# A minibinder for a Cellvibrionaceae thioredoxin-like protein

A tryptophan marks this site, sitting in a loop just ahead of the closely spaced cysteines typical of the thioredoxin family. The target is a thioredoxin-like protein from Cellvibrionaceae, and the binder is a 64-residue miniprotein. All structures and binding effects here are model predictions, and experiments could show otherwise.

Target sequence: MKTFIKQCTLALSVGLSSALLSATAFSEGTMQGEAAPPIPGLEQYKGKPVLIDFWASWCEPCQESFPWMNEIKAQYPDLEIIAINLDEEKATAEAFLKNNTADFKVMFDPEGVLAEKYQVDGMPSSYLVDRDGNIVKHHVGFFADKKGDYENDIKKVLDK

Starting binder: MKKKIYMLLQIESPKAYFYVEKESENTLILYAYIIKDGGYEEPIARVKSYEEAKEIAEKYAEEL

Here is the predicted structure of the unmutated complex.
Amino acid sequence: MKTFIKQCTLALSVGLSSALLSATAFSEGTMQGEAAPPIPGLEQYKGKPVLIDFWASWCEPCQESFPWMNEIKAQYPDLEIIAINLDEEKATAEAFLKNNTADFKVMFDPEGVLAEKYQVDGMPSSYLVDRDGNIVKHHVGFFADKKGDYENDIKKVLDK
Amino acid sequence: MKKKIYMLLQIESPKAYFYVEKESENTLILYAYIIKDGGYEEPIARVKSYEEAKEIAEKYAEEL
């Protein structure tokens, strides 16, 4: 099993340090290096990197990421962005979208089928998929001081 | 079995992560995940809003 926990351990050759990092409440780095699970319509974006974002209307940090994702989409038009909604009621998500502009694709996952396939345990969760359809980065949360790191990862998948 | 999905609070602390579980339409359960000693979860409070959860979590983080 190649989890975030095991990868951190291998990076430092000192397992104890990675064990402390792997004690986080959420599964950071999940599925990195694996093919992205199928999403309806994802196949039409082969050859393009894709940022997949899981969100819900009650998730305040998720709301704060929308202006940033709009800026990223405008700056990097070859990046596709798919935001997957986890609200149980579609009407709740639609009410949210009236007040929170999404200049990217939004999909609805009210039964949590896609969230389960992506092993989502915390919100927001994002998965960066390269041109070959493989997940190269996964993180949980949205932090303003990490926006530069998020963008650097995006630039890397756009270069190849 | 349907997996619970938590919301991670945007609180920067070297000692803990904070997150909530939606219990009902008007109720959130606030947790801290304390990083020391291999990490452990601690339920903190039942609250009515994200803002209340954030205020409590910020004070809790200052006291760690």
């Amino acid at each position: 099993m190649k989890t975030f926990i095991k990868q951190c351990t291998l990076a430092l050759s000192v397992g104890l340090s990675s064990a402390l990092l792997s004690a986080t409440a959420f599964s950071e780095g999940t599925m990195q290096g694996e093919a992205a699970p199928p999403i309806p319509g994802l196949e039409q974006y082969k050859g393009k990197p894709v940022l997949i974002d899981f969100w819900a209307s009650w998730c305040e940090p998720c709301q704060e990421s929308f202006p940033w994702m709009n800026e990223i989409k405008a700056q990097y038009p070859d990046l596709e962005i798919i935001a997957i909604n986890l609200d149980e009621e579609k009407a709740t998500a639609e009410a949210f979208l009236k007040n929170n502009t999404a200049d990217f694709k939004v999909m609805f996952d009210p039964e949590g089928v896609l969230a389960e396939k992506y092993q989502v345990d915390g919100m927001p969760s994002s998965y960066l998929v390269d041109r070959d359809g493989n997940i190269v980065k996964h993180h949980v949360g949205f932090f303003a001081d990490k926006k530069g790191d998020y963008e650097n990862d995006i630039k890397k998948v756009l270069d190849k | 079995m349907k997996k619970k999905i938590y919301m991670l609070l945007q609180i920067e602390s070297p000692k803990a992560y904070f997150y909530v579980e939606k219990e009902s339409e008007n109720t959130l359960i606030l947790y801290a995940y304390i990083i020391k000693d291999g990490g452990y979860e601690e339920p903190i409070a039942r609250v009515k809003s994200y803002e209340e959860a954030k205020e409590i979590a910020e004070k809790y983080a200052e006291e760690l």

At the start, the binder's N-terminal loop runs along target D121 to M123, held by backbone hydrogen bonds from Y6 and L8. Binder M7 and K22 rest against the tryptophan, target W58. Each variant is built on the best design so far and compared with it.

## The hydrophobic patches

Put simply, L8E is predicted to make this binder stick less tightly. The binder's loop leucine packs against target F26, V140 and F143, while the glutamate variant has no reliable pose. Placing a charge among these nonpolar side chains probably costs hydration with little in return.

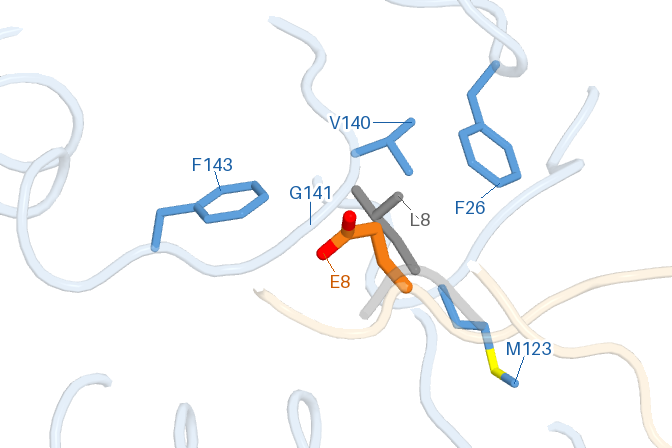
L8E laid onto the earlier pose near target F26, M123, V140 and F143, with the old side chain gray, the new one orange and target residues blue. Dashes in these pictures mark polar contacts in a single prediction; the description keeps to bonds found in a majority of the models.

Status of Y50F: predicted affinity falls below that of the best design so far, still the starting binder. Y50, in the binder's helix, lies against target E60 and P61. Phenylalanine removes only the hydroxyl, yet the placement becomes uncertain. That hydroxyl has no evident hydrogen bond to the target, so the contacts leave the loss unexplained.

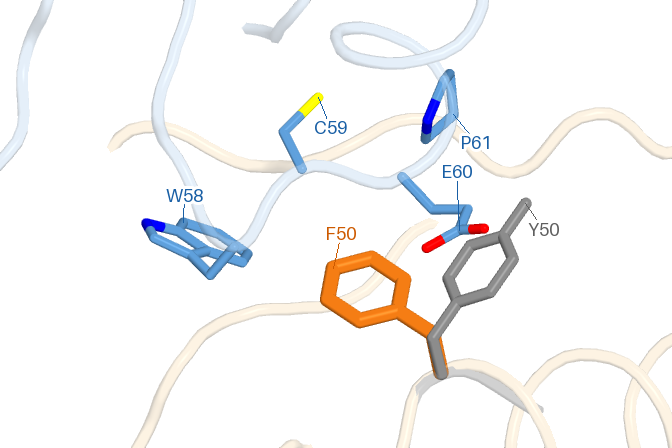
Y50F laid onto the earlier pose beside target W58, C59, E60 and P61.

With I5S in place, the binder is predicted to fall far short of the best design so far. Binder I5 nestles against target V120, G122 and M123, and with serine no dependable pose emerges. A small polar side chain likely leaves this greasy surface uncovered.

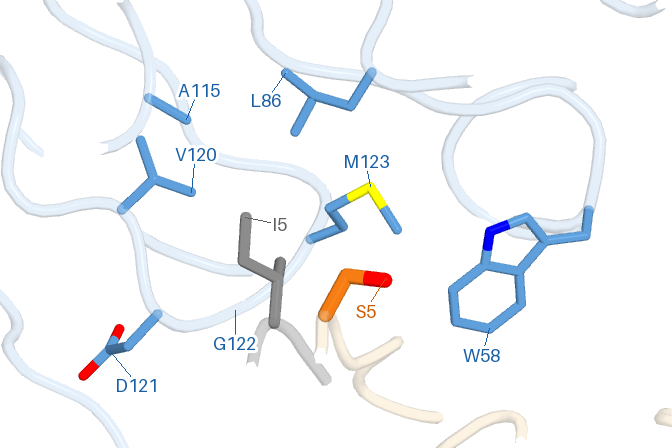
I5S laid onto the earlier pose near target V120, G122 and M123.

## The acidic loops and the aromatic contacts

With K2R, the binder appears to bind more tightly in the model. The binder's lysine only grazes target E88, P110 and E111. In a shifted pose, arginine forms a salt bridge with E88, packs against E88 and E111, and hydrogen-bonds to the backbone of L86 and P110. Its broad guanidinium group seems well suited to this acidic corner. K2R is carried forward.

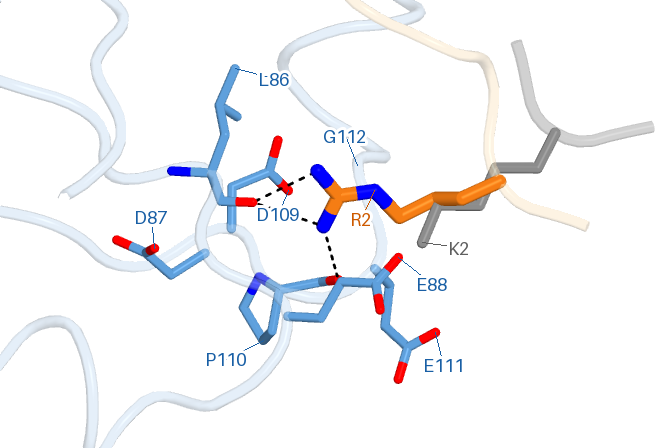
K2R among target L86, E88, P110 and E111.

It would seem that Y6L with K22F leaves predicted affinity far lower. Binder Y6 packs on target F26 and pairs its backbone with D121 and M123, while K22, on the binder's first strand, leans on target W58. The variant has no trustworthy pose, and either swap could be responsible.

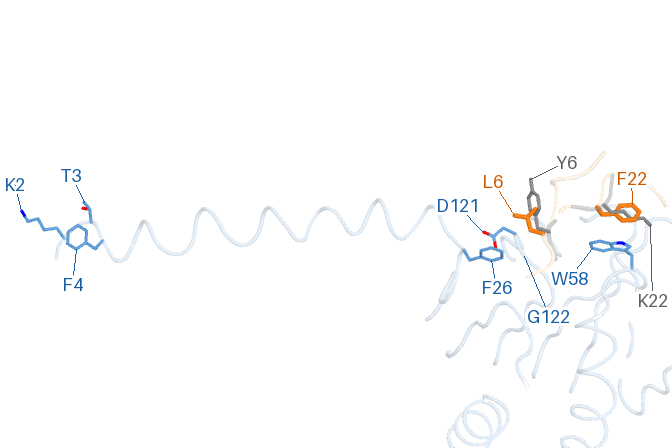
Y6L and K22F with target F26, W58, D121 and G122.

The variant combining R2F and Y19W is computed to be a much worse binder than the best design so far. Phenylalanine cannot supply the arginine's salt bridge or side-chain hydrogen bonds, and tryptophan enlarges a first-strand residue that touches target F26. No convincing pose remains. Losing the arginine is a plausible cause, though the swaps are not separated.

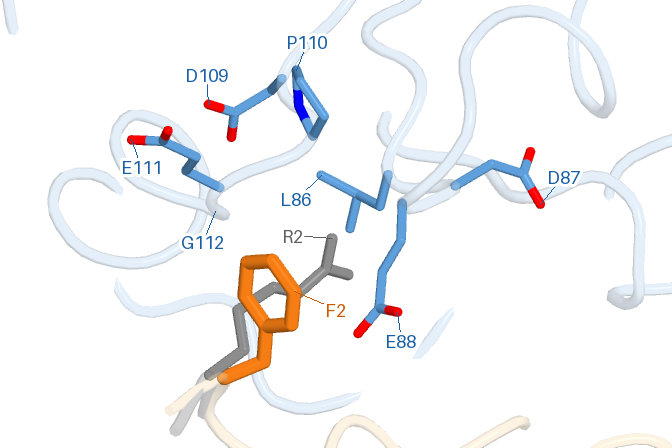
R2F beside target L86, E88, P110 and E111.

Put simply, Y33K loosens the binder's predicted grip. The tyrosine, on the binder's second strand, rests on target T24. Lysine finds no lasting contact, and the pose moves. A flat ring probably offers a better packing surface here than a flexible, charged chain.

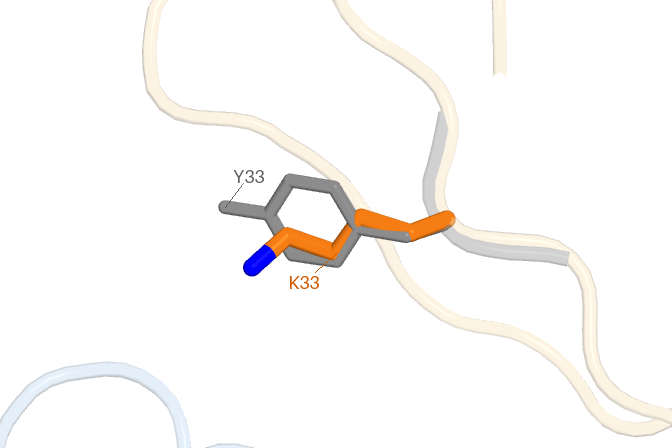
Y33K with the old binder laid onto the new pose and no target residue close enough to draw.

## The N-terminal loop and the first strand

Status of L8Y with V20A: predicted affinity improves over the best design so far. Going in, binder L8 touches target V140 and F143. As the pose shifts, tyrosine keeps V140 and the backbone bond to M123, gives up F143, packs on F26, G122 and M123, and hydrogen-bonds to the backbone of A25. Binder position 20 merely brushes target W58 as either valine or alanine. The contacts point toward the larger, uncharged ring, but neither swap is tested alone. Both are kept.

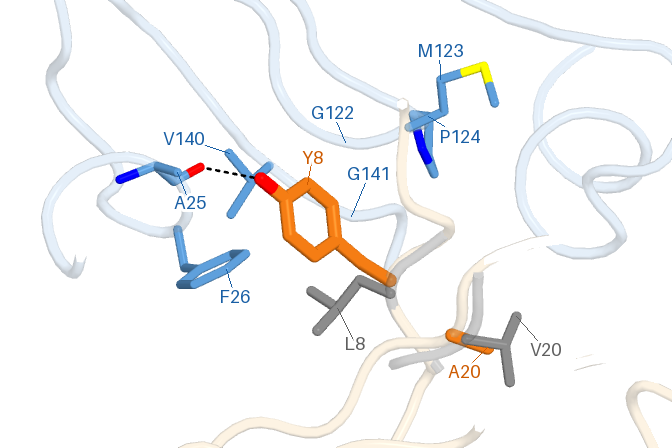
L8Y and V20A with target A25, F26, G122, M123 and V140.

With R2N and I5L in place, the binder underperforms the best design so far in the prediction. Asparagine hardly reaches target E88, losing the arginine's salt bridge and hydrogen bonds. Leucine keeps the isoleucine's contacts with target D121 and M123 and adds W58, L86 and V120. Elsewhere, binder Y19 picks up target A25, binder L28 leaves W58, and binder E51 approaches the like-charged target E60. The lost arginine may outweigh the added packing, but leucine's own effect is unknown.

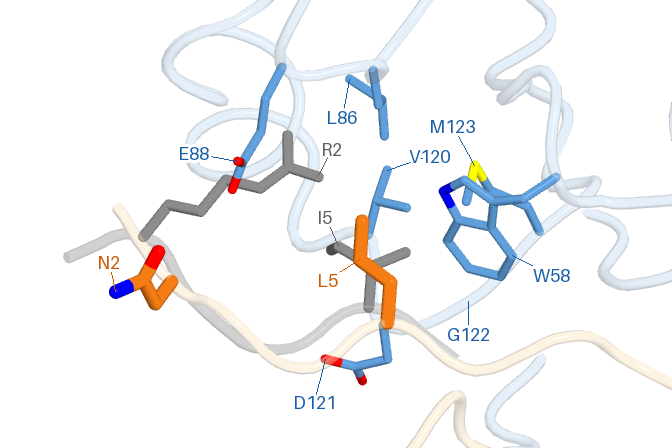
I5L and R2N near target W58, L86, E88, V120 and M123.

With A20M, the binder appears to bind about as tightly in the model. Methionine, like alanine, only skims target W58, and a new contact between binder Y33 and target F26 brings no clear benefit. This strand position seems too peripheral for extra bulk to help. Alanine stays.

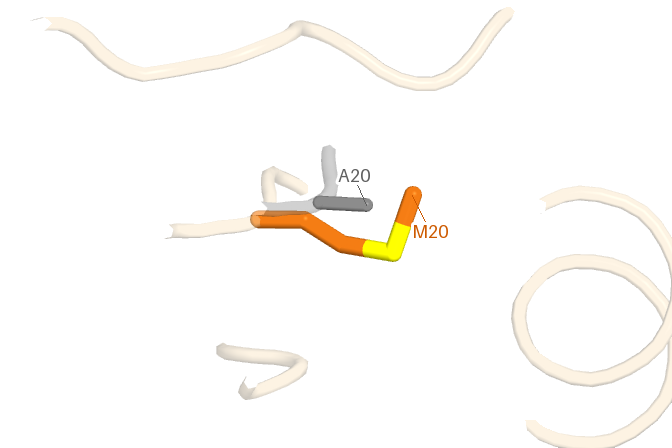
A20M, with no target residue close enough to draw.

It would seem that Y19D leaves computed affinity lower. Aspartate trades the tyrosine's packing on target F26 for salt bridges with the target's K2 and K6. The pose shifts, breaking the hydrogen bonds from binder Y8 to target A25 and from binder Q10 to target E64. The new charge pairs apparently do not repay these losses.

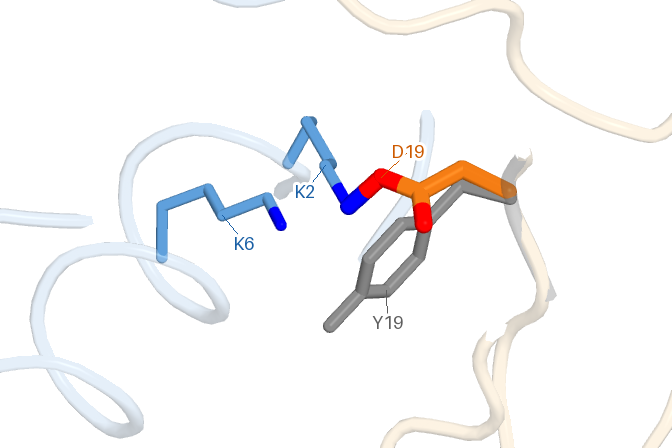
Y19D with the old binder laid onto the new pose, beside target K2 and K6.

## Along the loop's backbone pairing and its flanks

The Q10N variant is predicted to be a much worse binder than the best design so far. The binder's glutamine packs on target P61 and hydrogen-bonds to E64 and the backbone of F142. Asparagine offers the same amide on a chain shorter by a carbon, and the pose becomes unreliable. Reach is the likely requirement.

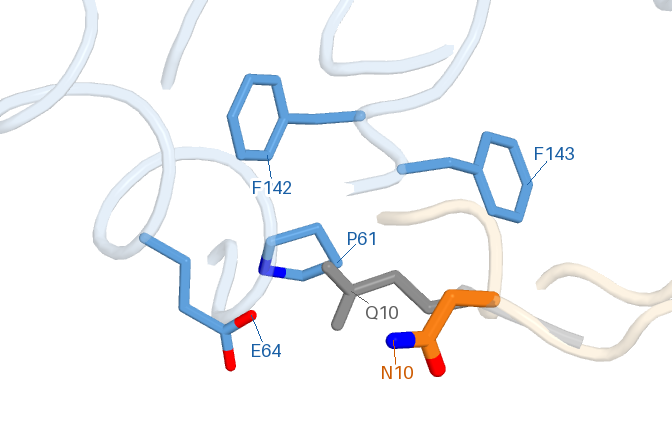
Q10N laid onto the earlier pose among target P61, E64, F142 and F143.

Put simply, Y6W makes the modelled binder stick far less tightly. Tryptophan retains the tyrosine's backbone bonds to target D121 and M123 and adds packing on target K2, F26, D121 and G122. However, the pose moves, binder Y8 loses its packing on M123, and binder Q10 loses its bond to target E64. The larger ring may gain local contact by displacing the rest of the loop.

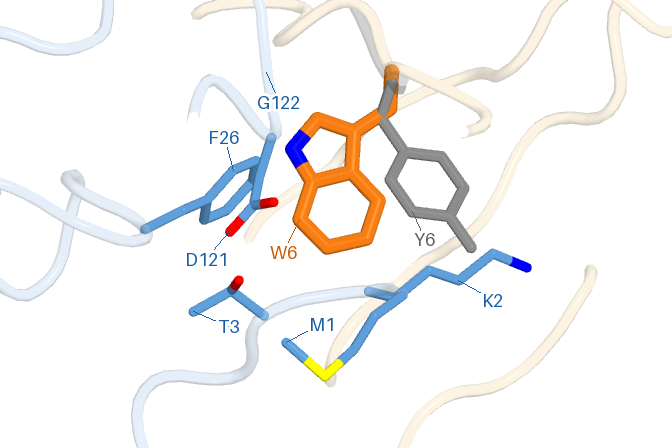
Y6W with the old binder laid onto the new pose, near target K2, F26, D121 and G122.

Status of K3G: predicted affinity drops far below that of the best design so far. Binder K3 forms a salt bridge with target D121, and the glycine variant cannot be placed with confidence. Glycine removes the charge and may also make the loop floppier.

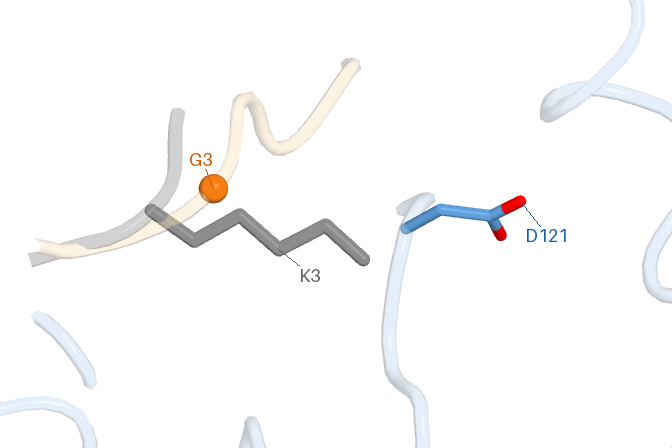
K3G beside target D121.

With Y6I and Y50G in place, the binder is expected to trail the best design so far by a wide margin. Isoleucine alters the residue whose backbone pairs with target D121 and M123. Glycine removes the ring covering target E60 and P61 and may weaken the binder's helix. No credible pose results, and the blame cannot be divided.

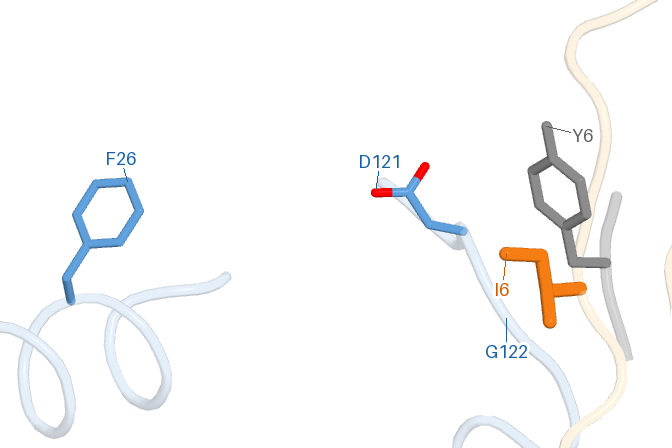
Y6I near target F26, D121 and G122.

With I11V, the binder appears to bind far more tightly in the model. This loop residue makes only glancing contact with target F143, both before and after the side chain is trimmed. Its contacts do not explain so large a gain. I11V is kept.

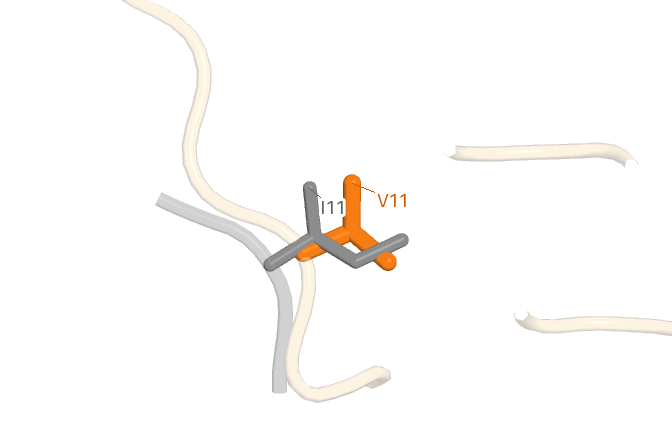
I11V, with no target residue close enough to draw.

## What the target wants

The best design overall carries K2R, L8Y, I11V and V20A. Its modelled interface is confident, and it is predicted to bind far better than the start.

Final binder: MRKKIYMYLQVESPKAYFYAEKESENTLILYAYIIKDGGYEEPIARVKSYEEAKEIAEKYAEEL

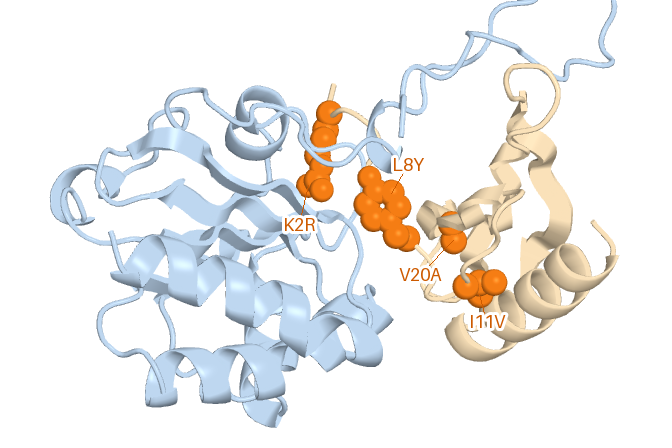
The whole final complex, with the target pale blue, the binder pale orange and side chains that differ from the start as orange spheres.

The predictions favor a binder loop whose backbone, at positions 6 and 8, pairs with target D121 and M123. Positive side chains lead into it: arginine at 2 for the acidic corner around target E88 and E111, and lysine at 3 for D121. Nonpolar bulk suits position 5, M7 covers target W58, C59 and P61, and tyrosine at 8 spans target F26 to V140. Position 10 favors glutamine's reach to target E64 and F142, and position 11 favors valine over isoleucine for reasons that are unclear. Tyrosine fares best among the residues tried at binder positions 6, 19, 33 and 50, while position 20 seems tolerant.

The predictions argue against charges at binder positions 8, 19 and 33, smaller side chains at 3, 5 and 10, and tryptophan at 6, where added local contact comes at the expense of contacts farther along the loop.